# Minibinder edits against restriction endonuclease subunit S from Bacillota

Target sequence: MKLGEVCDNISVTFDKTKQQVVLVNTSDVLNGKVTNHVLVNNKGLKGQFKKTFQKDDILYSEIRPKNKRFAFIDFNANDYVASTKLMVIRANKKVLPQYLYQVLKSEEVINQLQALAESRSGTFPQITFSELAQINVCIPKLDEQKEIANFLKLFDDKIENNKKINHHLVA

Starting binder: SEAVVRQIKRMLEQMFRELFDMLEENEDDDDDDDDGGGFSKEELKEIMKEADNMFKEFIRRRRNQ

Structure prediction before any mutation:
Amino acid sequence: MKLGEVCDNISVTFDKTKQQVVLVNTSDVLNGKVTNHVLVNNKGLKGQFKKTFQKDDILYSEIRPKNKRFAFIDFNANDYVASTKLMVIRANKKVLPQYLYQVLKSEEVINQLQALAESRSGTFPQITFSELAQINVCIPKLDEQKEIANFLKLFDDKIENNKKINHHLVA
Amino acid sequence: SEAVVRQIKRMLEQMFRELFDMLEENEDDDDDDDDGGGFSKEELKEIMKEADNMFKEFIRRRRNQ
């Protein structure tokens, strides 16, 4: 199954009447997390900040796929504005958002996207959603997706709990 | 199916490689003043042991489907 059959590239302009926004550039996403949460005035914003996004969306950089500039949005993003260089990828009904995220961050997908970016020698190392959409991936039925996603979430939660317990326990 | 098990195994292996890479990057210059934002070797061993147990249980449950 191709990625384009299970997700969409969302390009919806943010509400320009908002007084304050959080700007998310490609440098503000890394390994699944948005790293900037600072509100700034919506005044004189550069044209590169246009895209709204929501909970369960995936921000995915068009530039240098192996740099892992992507994030899963697990928070209320009403005041957030993404750079036009970030794809806003939204799962459709055929895929769970958490499963889609695991697929998009997989080495199989990242390596194929990186190879496509590098085949454009002498140009920007950039991929398009159209190229991402053509990648063949394993999309099992929703109940199997849920089983895989729940397992990986349990593992991630145990990592965060161990980190939280061990690093916040001050003697 | 066996494809699901194989996919979970690949994803776990990738996560472990990323964790080991973070540990190696911080090995020489990780400062103690923020208690190391990463994992200690003991924590990593515990995480890997828990992950292995969870994976074995997952495989056991799927074979009984």

All structures and binding effects described here were computational predictions, not measurements.

## M15R and I47L

With M15R in helix 1 and I47L in helix 2, predicted binding was greatly enhanced. The starting binder had no reliable docking position. In the mutant, R15 formed a salt bridge with target D156, hydrogen-bonded to target Q102 and lay against target L152 and F155, despite the nearby positive charge of target K105. L47 contacted target I159. Arginine's long stem and charged tip plausibly suited this mixed surface, although neither edit was tested alone. This mutant became the baseline.

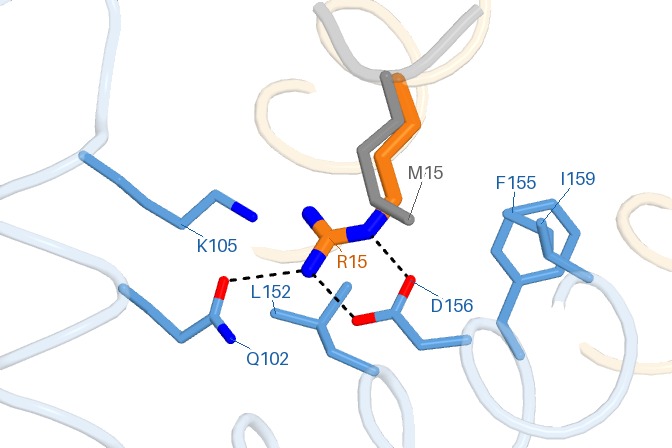
M15R with target Q102, K105, L152, F155, D156 and I159 (old side chain gray, new orange, target blue). Only one of the repeated predictions is pictured each time, with dashes for its possible hydrogen bonds; only those that persist from model to model count as bonds in the text.

## V4I and F16W

Pairing V4I with F16W, both in helix 1, was predicted to be highly unfavorable. Residue 4 moved from target E144 and I148 to target C138 and P140, while W16 lost the phenylalanine's contact with target F155. The larger side chains may have fitted poorly. Both edits were dropped.

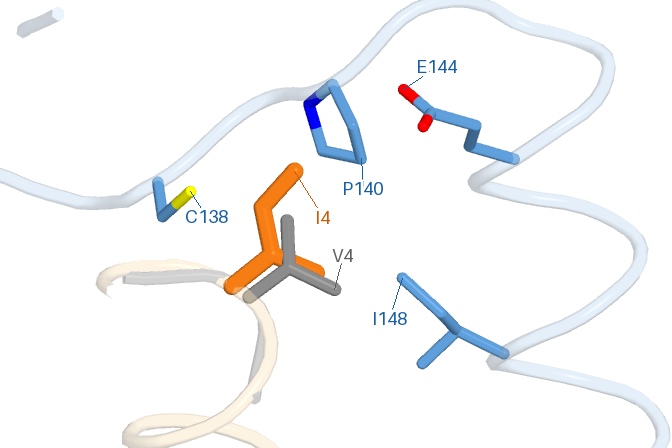
V4I with target C138, P140, E144 and I148, the old binder superimposed on the new pose.

## Q7A and L19V

Carrying Q7A and L19V in helix 1, the mutant was probably a weaker binder than the baseline. Q7 had hydrogen-bonded to target Y99 and touched target I148; alanine did neither. V19 made firmer contact with target I159 than leucine had, apparently without compensating. Neither edit was kept.

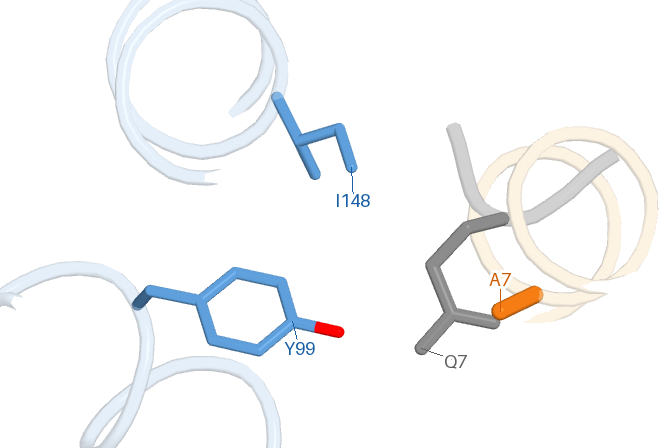
Q7A with target Y99 and I148.

## R17F and A51L

Modeling suggested that the binder lost affinity upon R17F in helix 1 and A51L in helix 2. Phenylalanine removed a salt bridge to target E107. L51 reached beyond target F155 to K158 and I159, but binder M54 lost contact with target F151 and F155, possibly through crowding. The baseline stood.

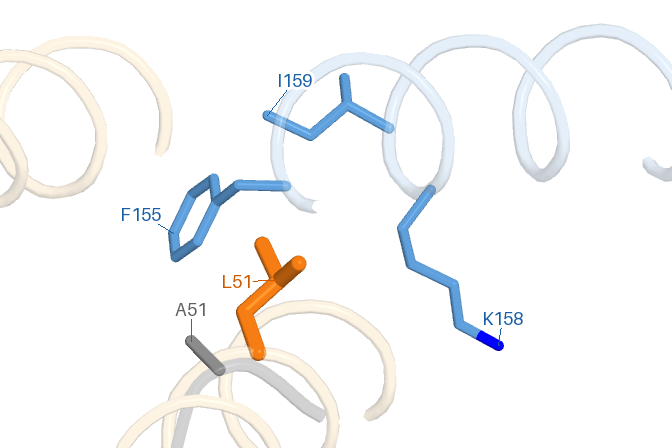
A51L with target F155, K158 and I159.

## Q14D and E43Q

The computed effect of Q14D in helix 1 and E43Q in helix 2 was improved target engagement. D14 kept glutamine's hydrogen bond to the target E107 backbone but lost the one to target K105 and placed like charges close together. Whereas E43 had no stable partner, Q43 hydrogen-bonded to target N166 and the N162 backbone. An amide can donate to a backbone carbonyl where a carboxylate cannot, which may explain the gain. Both edits entered the baseline.

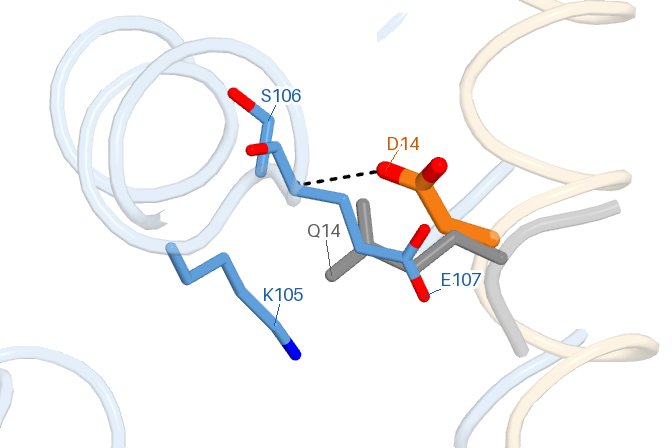
Q14D with target K105, S106 and E107.

## Q7L and I8A

The helix 1 pair Q7L and I8A was predicted to be detrimental. L7 touched target C138, P140 and I148 but could not retain the hydrogen bond to target Y99. A8 only grazed target I148 and F151, against which isoleucine had nestled. Either loss could have mattered, and the pair was discarded.

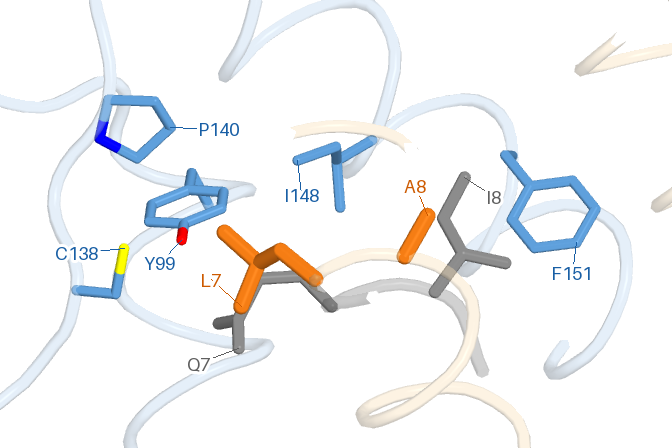
Q7L and I8A with target Y99, C138, P140, I148 and F151.

## F39E and E50T

With F39E in the connecting loop and E50T in helix 2, modeled binding was reduced. F39 had rested against target N162, whereas E39 found no lasting contact, and binder G38 lost its backbone hydrogen bond to target N166. T50 still touched target K158, though without glutamate's complementary charge. The baseline was unchanged.

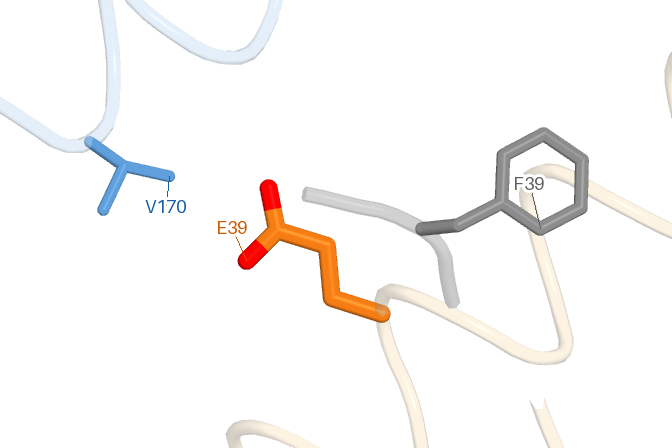
F39E with target V170, the old binder superimposed on the new pose.

## V4P and G38S

Combining V4P in helix 1 with G38S in the loop was favorable in the prediction. P4 retained valine's contacts with target E144 and I148, and S38 retained the backbone hydrogen bond to target N166. Binder S1 gained a hydrogen bond to target E144. Proline is often tolerated in a helix's first turn and serine is less flexible than glycine, so either may have steadied the binder. Both joined the baseline.

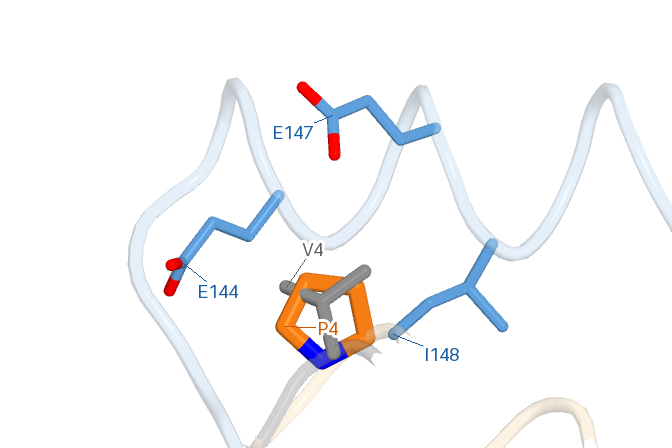
V4P with target E144, E147 and I148.

## I8A and F39L

Carrying I8A in helix 1 and F39L in the loop, the mutant was expected to bind far more weakly. A8 kept contact with target I148 but lost target F151, and binder S1 lost its hydrogen bonds to target E144. L39 gained contacts with target N162 and K163. This second setback involving I8A suggested that position 8 needed hydrophobic bulk. Neither edit was retained.

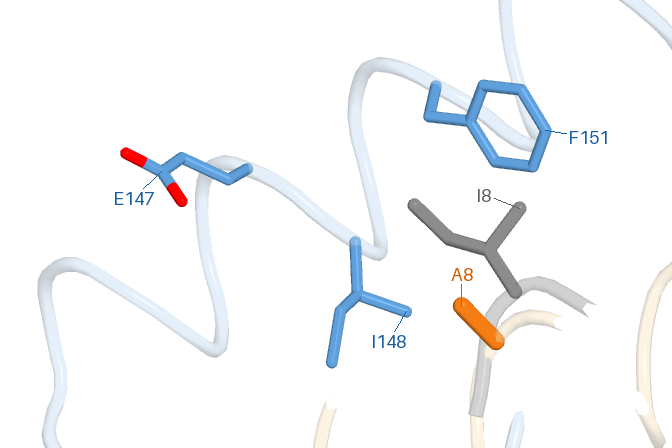
I8A with target E147, I148 and F151.

## Q43H and L47Q

Modeling indicated a large loss of affinity upon Q43H and L47Q in helix 2. H43 lost the hydrogen bonds to target N162 and N166. L47 had lain against target F155, K158, I159 and N162, whereas Q47 merely brushed the first two. A polar amide was probably ill-suited to this largely nonpolar patch. The baseline stood.

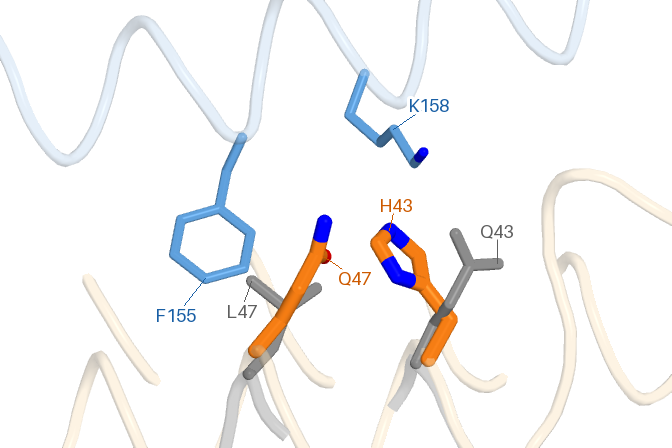
L47Q and Q43H with target F155 and K158, the old binder superimposed on the new pose.

## R10N and Q43H

R10N in helix 1 with Q43H in helix 2 left predicted engagement comparable to the baseline. N10 gave up a salt bridge to target E108, and H43 gave up both hydrogen bonds. These contacts thus appeared dispensable, implicating L47Q in the preceding loss and weakening the hydrogen-bond explanation offered for E43Q. The edits were not adopted.

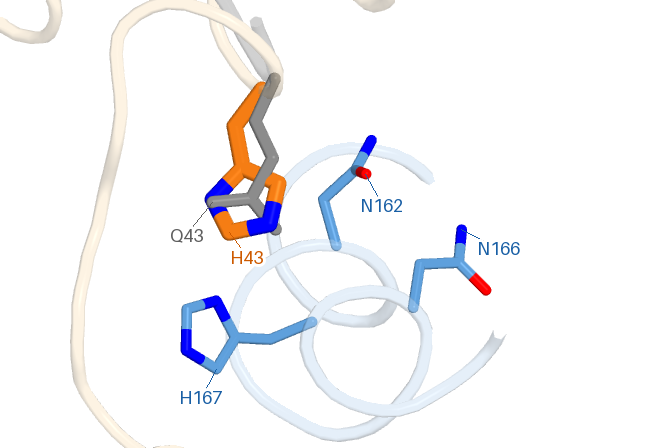
Q43H with target N162, N166 and H167.

## M54R and Q65I

M54R in helix 2 with Q65I at the C-terminus was computed to be severely detrimental. The mutant could no longer be docked reliably. M54 had contacted target F151, L154, F155 and K158, while Q65 had no stable partner. A positive charge among these hydrophobic residues, beside a lysine, was the likelier cause. Both edits were dropped.

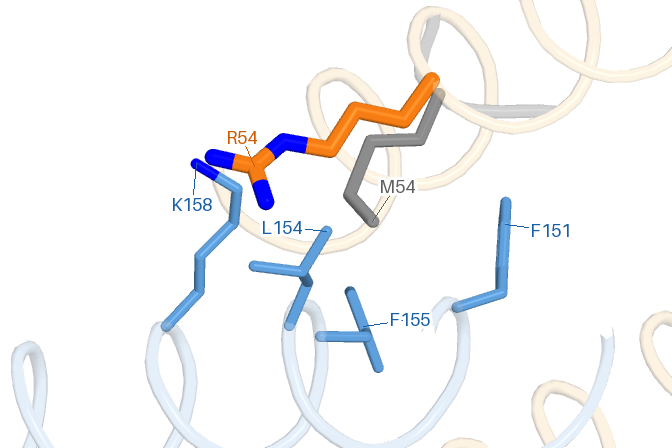
M54R with target F151, L154, F155 and K158, the mutant superimposed on the baseline pose.

## S1W and L47R

With S1W at the N-terminus and L47R in helix 2, predicted binding fell sharply. No dependable binding arrangement emerged. Tryptophan removed the hydroxyl available to target E144, and arginine introduced charge where leucine had met target F155, K158 and I159. The result was consistent with a nonpolar preference at position 47, although S1W may have contributed. Neither edit was kept.

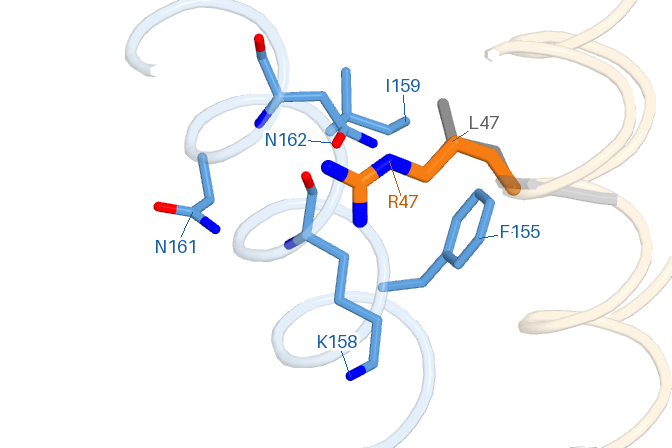
L47R with target F155, K158, I159, N161 and N162, the mutant superimposed on the baseline pose.

## R15H and F55L

R15H in helix 1 with F55L in helix 2 was modeled as strongly unfavorable. H15 hydrogen-bonded to target Q102, K105 and D156 but lacked arginine's salt bridge, and L55 lost the aromatic contact with target F151. The binder shifted, separating its N-terminus from target E144. Charge pairing, ring contact or both may have held it in place. The baseline was retained.

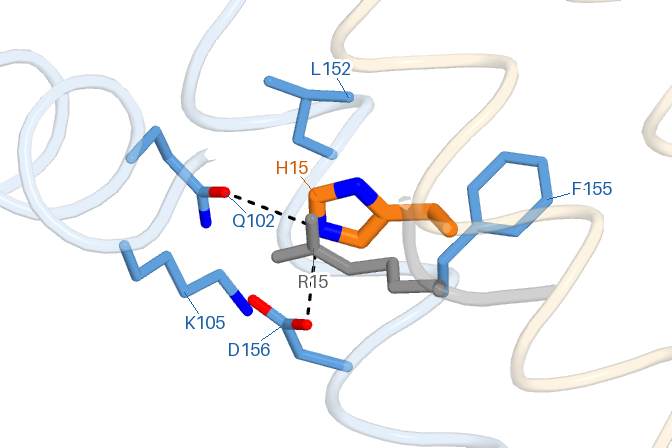
R15H with target Q102, K105, L152, F155 and D156.

## D14N and M22D

Carrying D14N and M22D in helix 1, the mutant was probably a much weaker binder. N14 lost the hydrogen bond to the target E107 backbone, and the binder shifted. Residue 22 remained marginal, though aspartate now lay near hydrophobic target I159. Relieving the like-charge pairing at position 14 brought no evident benefit, and both edits were discarded.

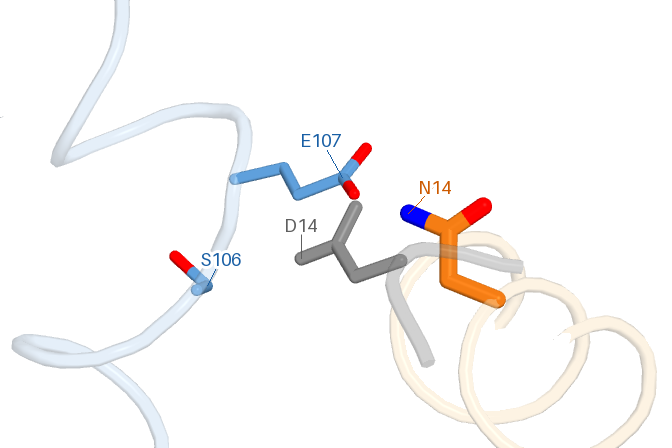
D14N with target S106 and E107.

## D14K and R62H

Modeling suggested that affinity dropped steeply upon D14K in helix 1 and R62H in helix 2. K14 lost the hydrogen bond to the target E107 backbone and approached positively charged target K68. H62 replaced salt bridges to target E144 and E147 with a hydrogen bond to E144. Poorer charge matching may have driven the accompanying shift in position. The baseline stood.

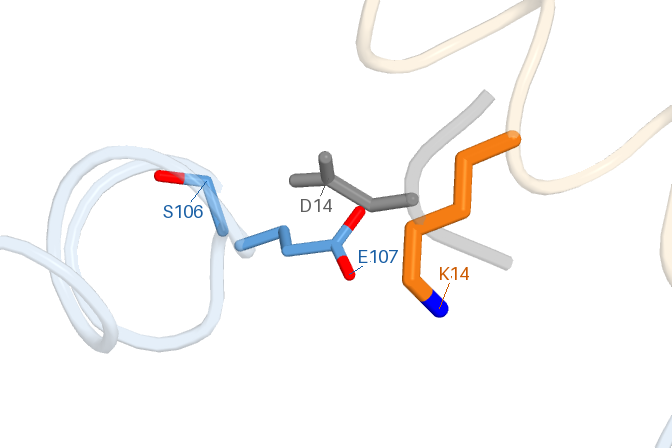
D14K with target S106 and E107.

## S1H and D14E

Under S1H at the N-terminus and D14E in helix 1, computed engagement was greatly reduced. E14 preserved the hydrogen bond to the target E107 backbone, but H1 lost both bonds to target E144 and the binder shifted. The contacts pointed toward S1H without excluding an effect of glutamate's extra length. Neither edit was adopted.

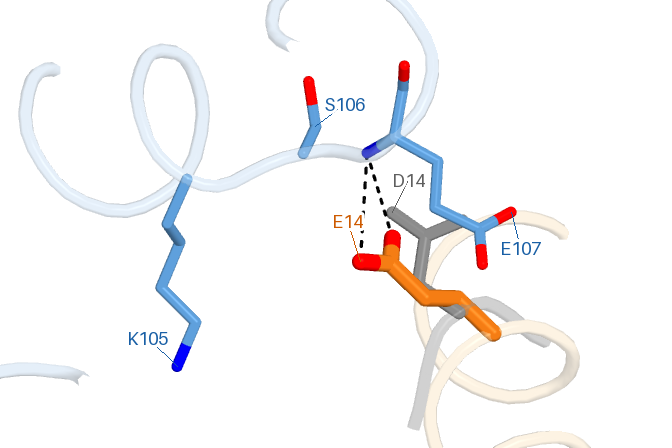
D14E with target K105, S106 and E107.

## Final design and target preferences

The best design combined V4P, Q14D, M15R, G38S, E43Q and I47L. It had a confidently modeled interface and was predicted to bind far better than the starting binder.

Final binder: SEAPVRQIKRMLEDRFRELFDMLEENEDDDDDDDDGGSFSKEQLKELMKEADNMFKEFIRRRRNQ

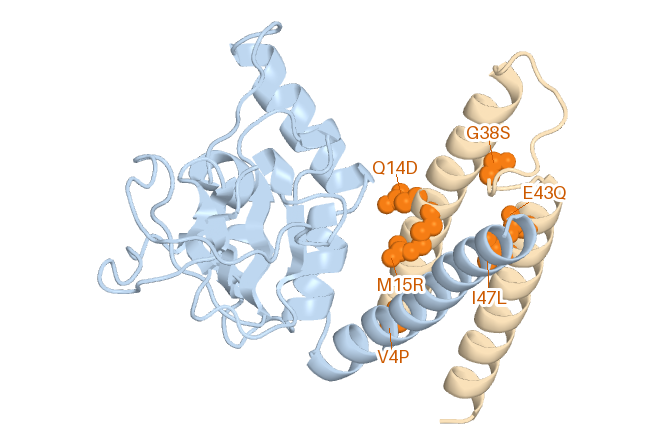
The final complex, with the target pale blue, the binder pale orange and side chains differing from the start as orange spheres.

The predictions favored a hydrophobic binder face, built from I8, M11, L12, F16, L47, M54, F55 and F58, against the target surface around I148, F151, L152, F155 and I159. Around it, they favored arginines at binder positions 15, 17 and 62, facing target D156, E107 and E144/E147, respectively. Binder S1, Q7 and D14 supplied hydrogen bonds to target E144, Y99 and the E107 backbone, while the bonds from R10 and Q43 appeared less important.

Because edits came in pairs, individual preferences remained inferences. The predictions argued against polar or charged side chains at binder positions 47 and 54, truncation at 8, and added bulk at 1, 4, 16 and 51.